Side-chain substitutions in a nanobody against a RelE/StbE family toxin

The target is a bacterial addiction module toxin of the RelE/StbE family: MLEIELKKKFTKDLKKYILNQKIELEVFDLVVENLRNQIPLDKRFKDHALSGTYKGCRECHIKPDVLLVYRVKDNVLTLVRLGSHSELF

The starting design is a 120-residue nanobody: EVQLVESGGGLVKPGGSLRLSCAASGFAVSLFNLAWFRQAPGKEREFVSAIGASGRTEYADSVKGRFTISRDNAKNSLYLQMNSLRAEDTAVYYCAARFIYGGFVIASYWGQGTLVTVSS

Computed backbone of the complex, before any changes:
């Protein structure tokens, strides 16, 4: 099971989504649990590697308009950003 | 703006009852762990009771069996039913809401408090 780390910007993103009721927390928890256990995500989450600004990170879709940007390195799962495509890119 | 506002405090005789309410605005309580704390004059703030987002409850030993915590997510509110009140229950009672993820506090809010005085 990977250690978990939250970037400061991710914490702010999550707080915003919680306060505005824009996140399905059960689905979010399922995705993060799978990532921590290095279990492949269901194809519906469209998990893929990123390039450019987020080189070294991956992205998946908690739902079509809510993206989780994350990184796995050195036994650590780092949650980097949470938001819509327009907010993150 | 996020607010938690307590009400229902007052003066009551030993053995009496009071019901405290806490109304939240600016956010929905449904995802939050909610709690009551209290602070008597000259003492540190102490835990009274908590109710998780799942509905699981916890109580301090000093209040167990006498106090009942509840939440009503549709009314965006938290309650504390206090029965068999004693002089040592005299304190300012505070409502709190916290959302924790991965061991990190993501959001944490406090009310301003409501005074409960238990006296003859």

The nanobody sits against a largely helical face of the toxin. Its CDR1 covers target Ile18, Leu19, Gln21 and Leu25, while CDR3 reaches from target Ile18 and Leu25 across Leu14 and Lys15 to Phe28, Val32 and Leu6. All structures and binding outcomes here are computed predictions, not measurements. Numbering is sequential along each chain, with no antibody scheme. Substitutions are always in the binder and are made on the incumbent, the best design so far.

1. F27I/Y101I replaces two aromatics: Phe27 rests on target Leu19, and Tyr101 on target Leu14, Phe28 and Val32. Computed binding goes down sharply, and the start remains the incumbent. No reliable pose emerges. Isoleucine may cover too little of these hydrophobic surfaces, but the two effects cannot be separated.

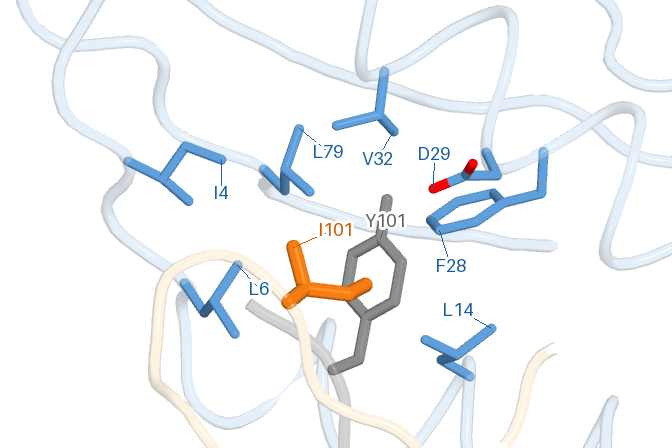
Y101I, with the old side chain in gray, the new one in orange, and target residues including Leu14, Phe28 and Val32 in blue. In every panel, a dashed line is a polar contact in that particular model; some don't hold up in repeat predictions, and the text doesn't count them.

2. F32R puts arginine in place of a CDR1 ring that lies against target Ile18. Predicted affinity falls steeply. The nanobody can no longer be placed with confidence, plausibly because burying a charge against isoleucine strips away water with nothing to compensate.

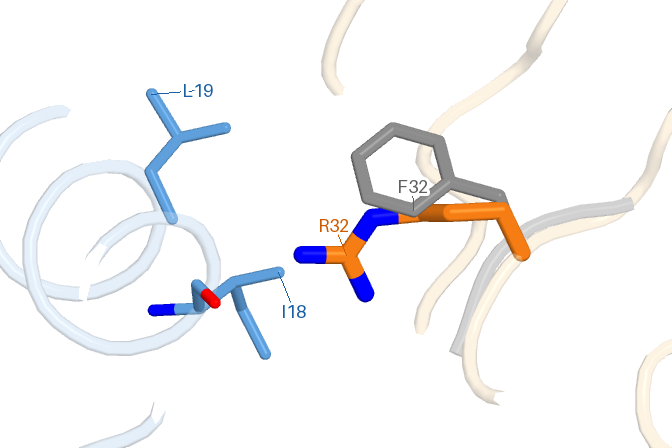
F32R overlaid on the earlier design's pose, beside target Ile18 and Leu19.

3. G102F adds a ring at a CDR3 glycine that only grazes target Ile4. Computed binding goes up, and this design becomes the incumbent. Phe102 lies against target Ile4, Val32, Glu33 and Arg36, although binder Tyr101 gives up its contact with Val32. The ring probably buries surface that glycine leaves open, including the aliphatic stems of the charged residues.

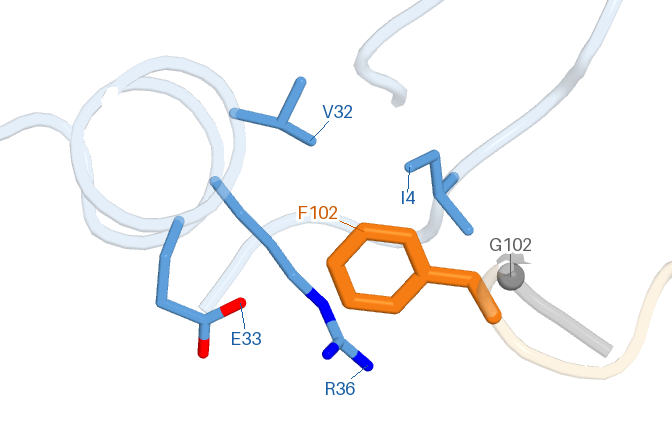
G102F among target Ile4, Val32, Glu33 and Arg36.

4. Y101L swaps out a tyrosine that now touches target Leu14 and Phe28 and hydrogen-bonds to target Asp29. The design is far inferior by the score. Leu101 keeps only Phe28, while binder Phe102 loses target Arg36 and binder Ala107 loses target Lys15. Leucine seems too short to span this site.

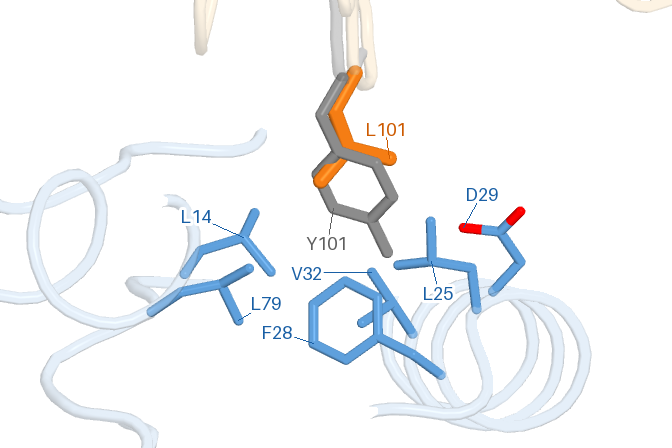
Y101L with target Leu14, Phe28, Asp29 and their neighbours.

5. F99W enlarges the CDR3 ring that sits on target Ile18 and Leu25. Predicted affinity falls a long way. Trp99 keeps both partners and adds target Leu14, but binder Ala28 and Phe32 come off target Gln21 and Ile18, respectively. The bulkier indole may win its extra contact by pushing CDR1 away.

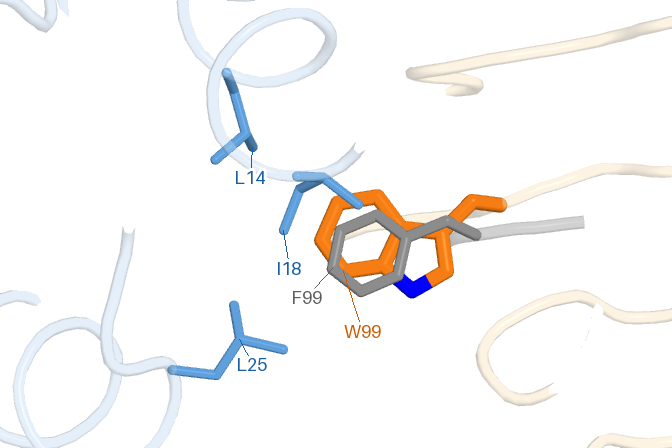
F99W next to target Leu14, Ile18 and Leu25.

6. F99I/F102L makes two aromatic positions aliphatic. Phe99 contacts target Ile18 and Leu25, and Phe102 contacts target Ile4, Val32, Glu33 and Arg36. Computed binding goes down. Ile99 retains only Ile18 and Leu102 only Ile4, and CDR1 contacts shift too. Reduced reach is a likely cause, with each position's share unknown.

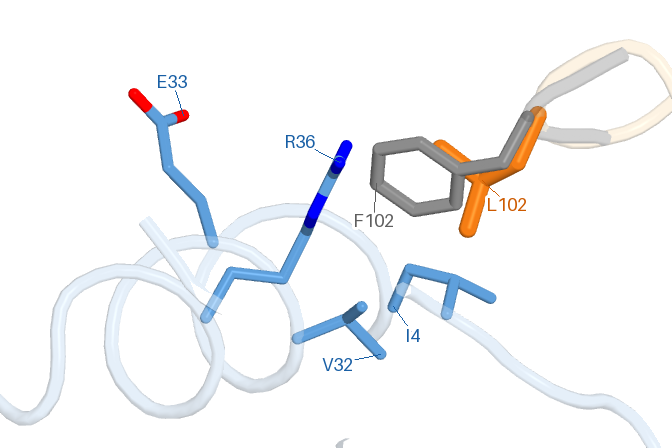
F102L facing target Ile4, Val32, Glu33 and Arg36.

7. Y101F removes the hydroxyl from the tyrosine that touches target Leu14 and Phe28 and hydrogen-bonds to target Asp29. Predicted affinity rises, so Y101F joins G102F in the incumbent. Phe101 nestles among target Phe10, Leu14, Phe28, Val32 and Leu79. Binder Phe102 gains target Asp29 and binder Phe104 gains target Ile4, while binder Tyr109 eases off target Leu19. Without the hydroxyl, the ring can apparently settle deeper into a hydrophobic pocket, which outweighs the lost hydrogen bond.

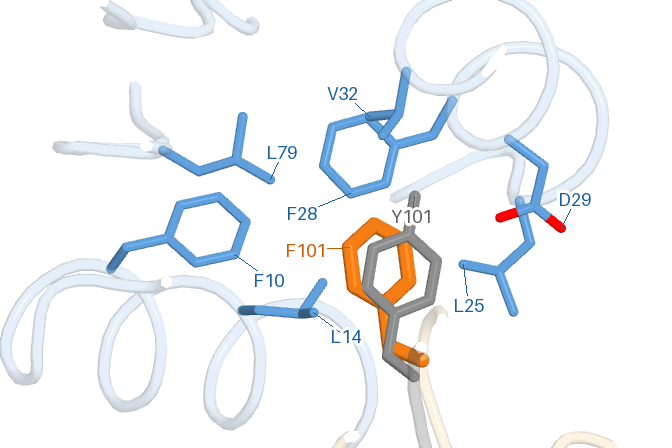
Y101F amid target Phe10, Leu14, Phe28, Asp29, Val32 and Leu79.

8. F101E exchanges that ring, surrounded by target Phe10, Leu14, Phe28, Val32 and Leu79, for glutamate. Computed binding goes down drastically. There is no trustworthy pose, as might be expected when a carboxylate faces a nonpolar pocket with target Asp29 nearby.

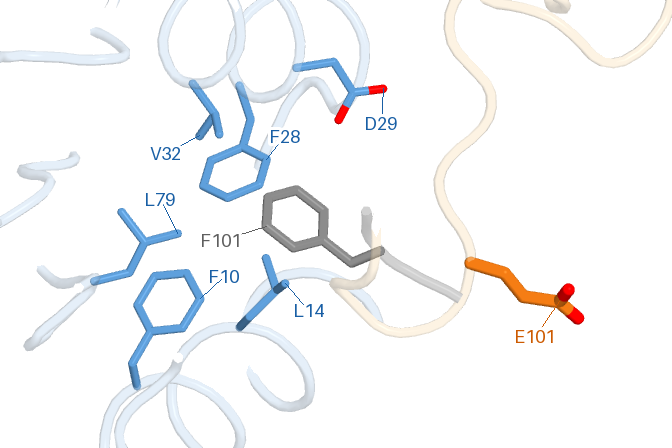
F101E with target Phe10, Leu14, Phe28, Asp29, Val32 and Leu79.

9. L31Y alters a CDR1 leucine that currently leans on target Leu25. Predicted affinity is about level, and the incumbent keeps Leu31. Tyr31 touches target Ile18 as well as Leu25, and binder Phe99 and Tyr109 pick up target Leu14 and Leu19, respectively. The contacts do not explain why this extra packing brings no benefit.

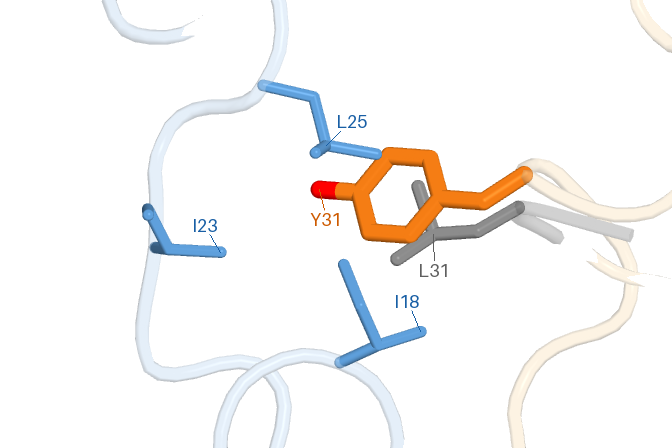
L31Y near target Ile18, Ile23 and Leu25.

10. F104L/Y109D changes Phe104, which covers target Ile4 and Leu6, and Tyr109, which just brushes target Lys15 and Leu19. By the score, the pair is far inferior. The binding mode becomes uncertain. Less coverage of the target's strand, the change from ring to charge at 109, or both could be responsible.

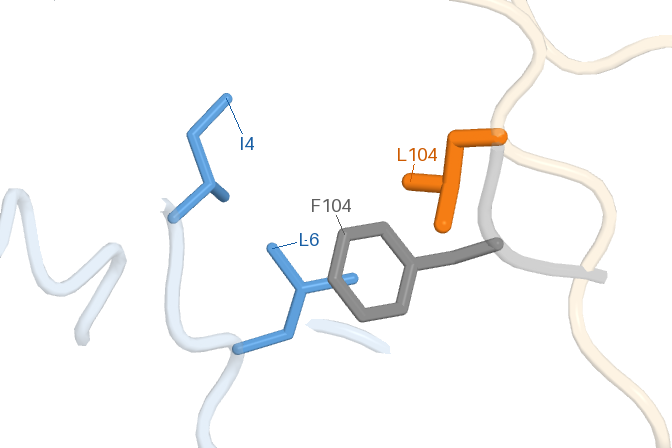
F104L beside target Ile4 and Leu6.

11. F101V/Y109W shrinks the residue in the pocket around target Phe28 and enlarges the one skimming target Lys15 and Leu19. Predicted affinity falls. Val101 reaches only target Leu14, and binder Phe102 trades target Asp29, Glu33 and Arg36 for Phe28. Trp109 does settle onto Lys15 and Leu19. An underfilled pocket is the likelier cause, though neither substitution is tested alone.

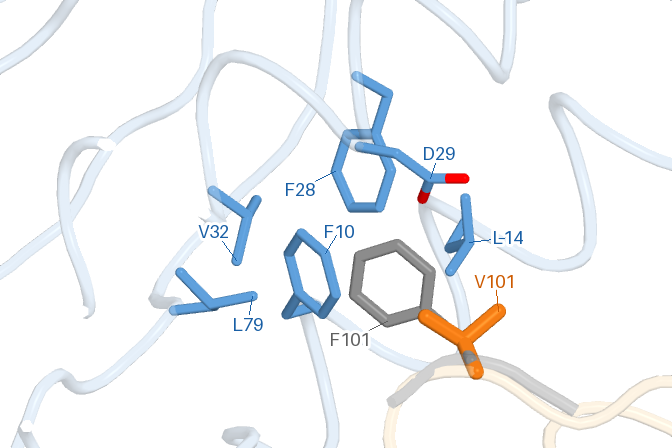
F101V with target Phe10, Leu14, Phe28, Val32 and Leu79.

12. S30N/I106Q changes Ser30, which has no persistent target contact, and Ile106, which lies against target Thr11, Leu14 and Lys15. Computed binding goes down heavily, and no dependable pose is found. A polar amide may suit that helical surface poorly, but this design alone cannot assign the loss.

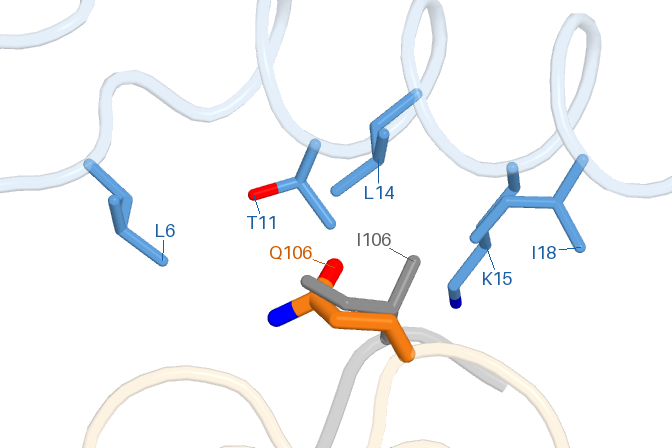
I106Q alongside target Thr11, Leu14 and Lys15.

13. Y109S trims the tyrosine in glancing contact with target Lys15 and Leu19. The result is far inferior by the score, with no well-defined placement on the toxin. Such light contacts do not account for so large an effect; perhaps the ring supports the shape of CDR3. It also means that the loss in design 10 need not come from F104L.

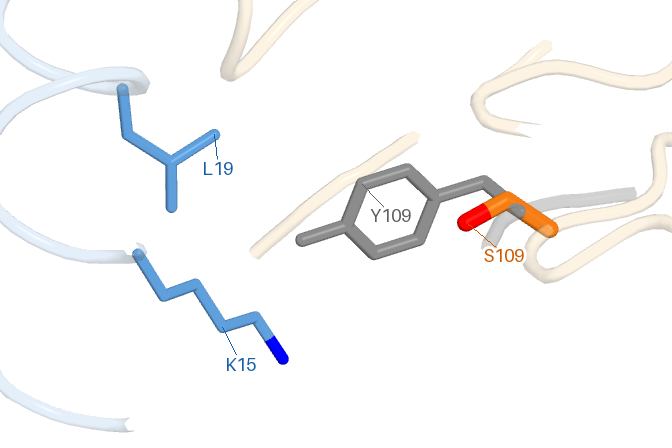
Y109S overlaid on the earlier design's pose, near target Lys15 and Leu19.

14. S30N alone changes the CDR1 serine that lacks a steady partner on the target. Computed binding is essentially unchanged, and the incumbent stays. Asn30 merely grazes target Gln21. This points to I106Q as the main source of the loss in design 12.

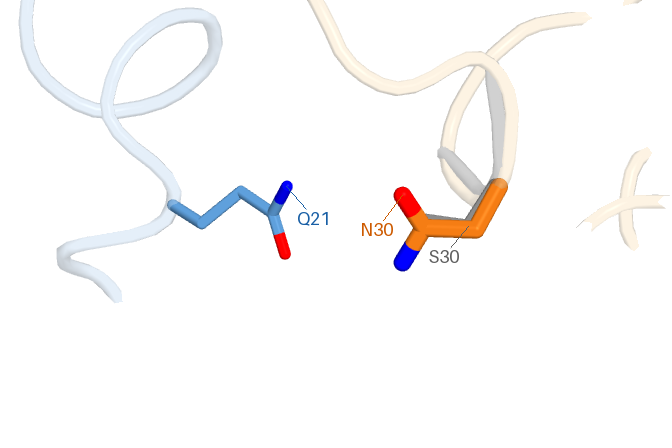
S30N near target Gln21.

15. F32E/F102Q makes two aromatic positions polar. Phe32 rests on target Ile18, and Phe102 on target Ile4, Asp29, Val32, Glu33 and Arg36. Predicted affinity falls sharply, leaving no credible pose. Lost hydrophobic burial probably explains it, in line with designs 2 and 3, though either substitution could dominate.

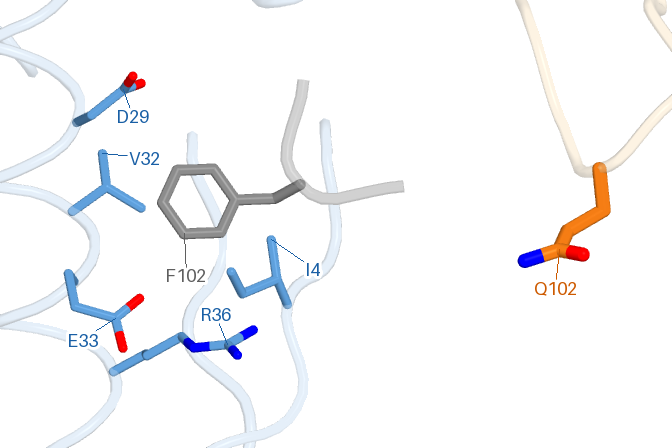
F102Q overlaid on the earlier design's pose, with target Ile4, Asp29, Val32, Glu33 and Arg36.

16. S30H/G52L changes a CDR1 serine and a CDR2 glycine, neither in lasting contact with the target. The design is superior by the score and becomes the incumbent. His30 only brushes target Gln21, Leu52 has no steady target contact, and binder framework residue Val2 now meets target Leu19. These contacts offer little explanation. An indirect effect on loop shape is possible, and neither substitution can take the credit alone.

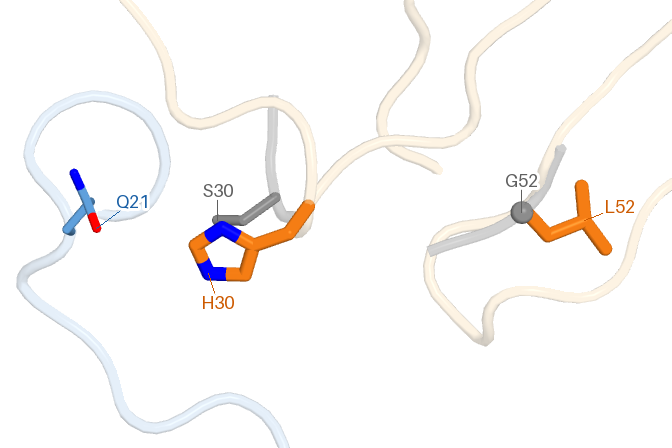
S30H and G52L, shown with target Gln21.

The best design overall is design 16, which carries S30H/G52L/Y101F/G102F. It is far superior to the start by the score and has a confidently predicted interface.

Its sequence is: EVQLVESGGGLVKPGGSLRLSCAASGFAVHLFNLAWFRQAPGKEREFVSAILASGRTEYADSVKGRFTISRDNAKNSLYLQMNSLRAEDTAVYYCAARFIFFGFVIASYWGQGTLVTVSS

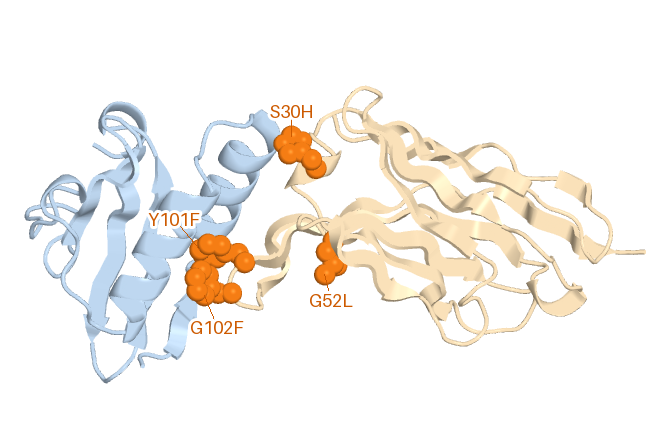
The whole final complex, with the target in pale blue, the binder in pale orange, and side chains that differ from the start as orange spheres.

The predictions favor a hydrophobic, largely aromatic CDR3 against this target. Binder position 101 does best with phenylalanine, which fills the pocket formed by target Leu6, Phe10, Leu14, Phe28, Val32 and Leu79. Tyrosine ranks lower there, and leucine and glutamate much lower. Phenylalanine is also favored at 102, covering target Ile4 and the helix around Val32, and at 99, on target Ile18 and Leu25, where tryptophan appears too large.

Around that core, the predictions favor keeping binder Phe32 on target Ile18, binder Ile106 against target Thr11, Leu14 and Lys15, and a ring at 109 despite its light contact. Binder Phe104 covers target Ile4 and Leu6, though its contribution is never isolated. Positions 30 and 31 tolerate the substitutions tried, and His30 with Leu52 is supported only as a pair. For predicted affinity, avoid charged or polar side chains on the hydrophobic patch and smaller aliphatic residues in place of the central rings, and do not assume that a larger side chain helps just because it touches more.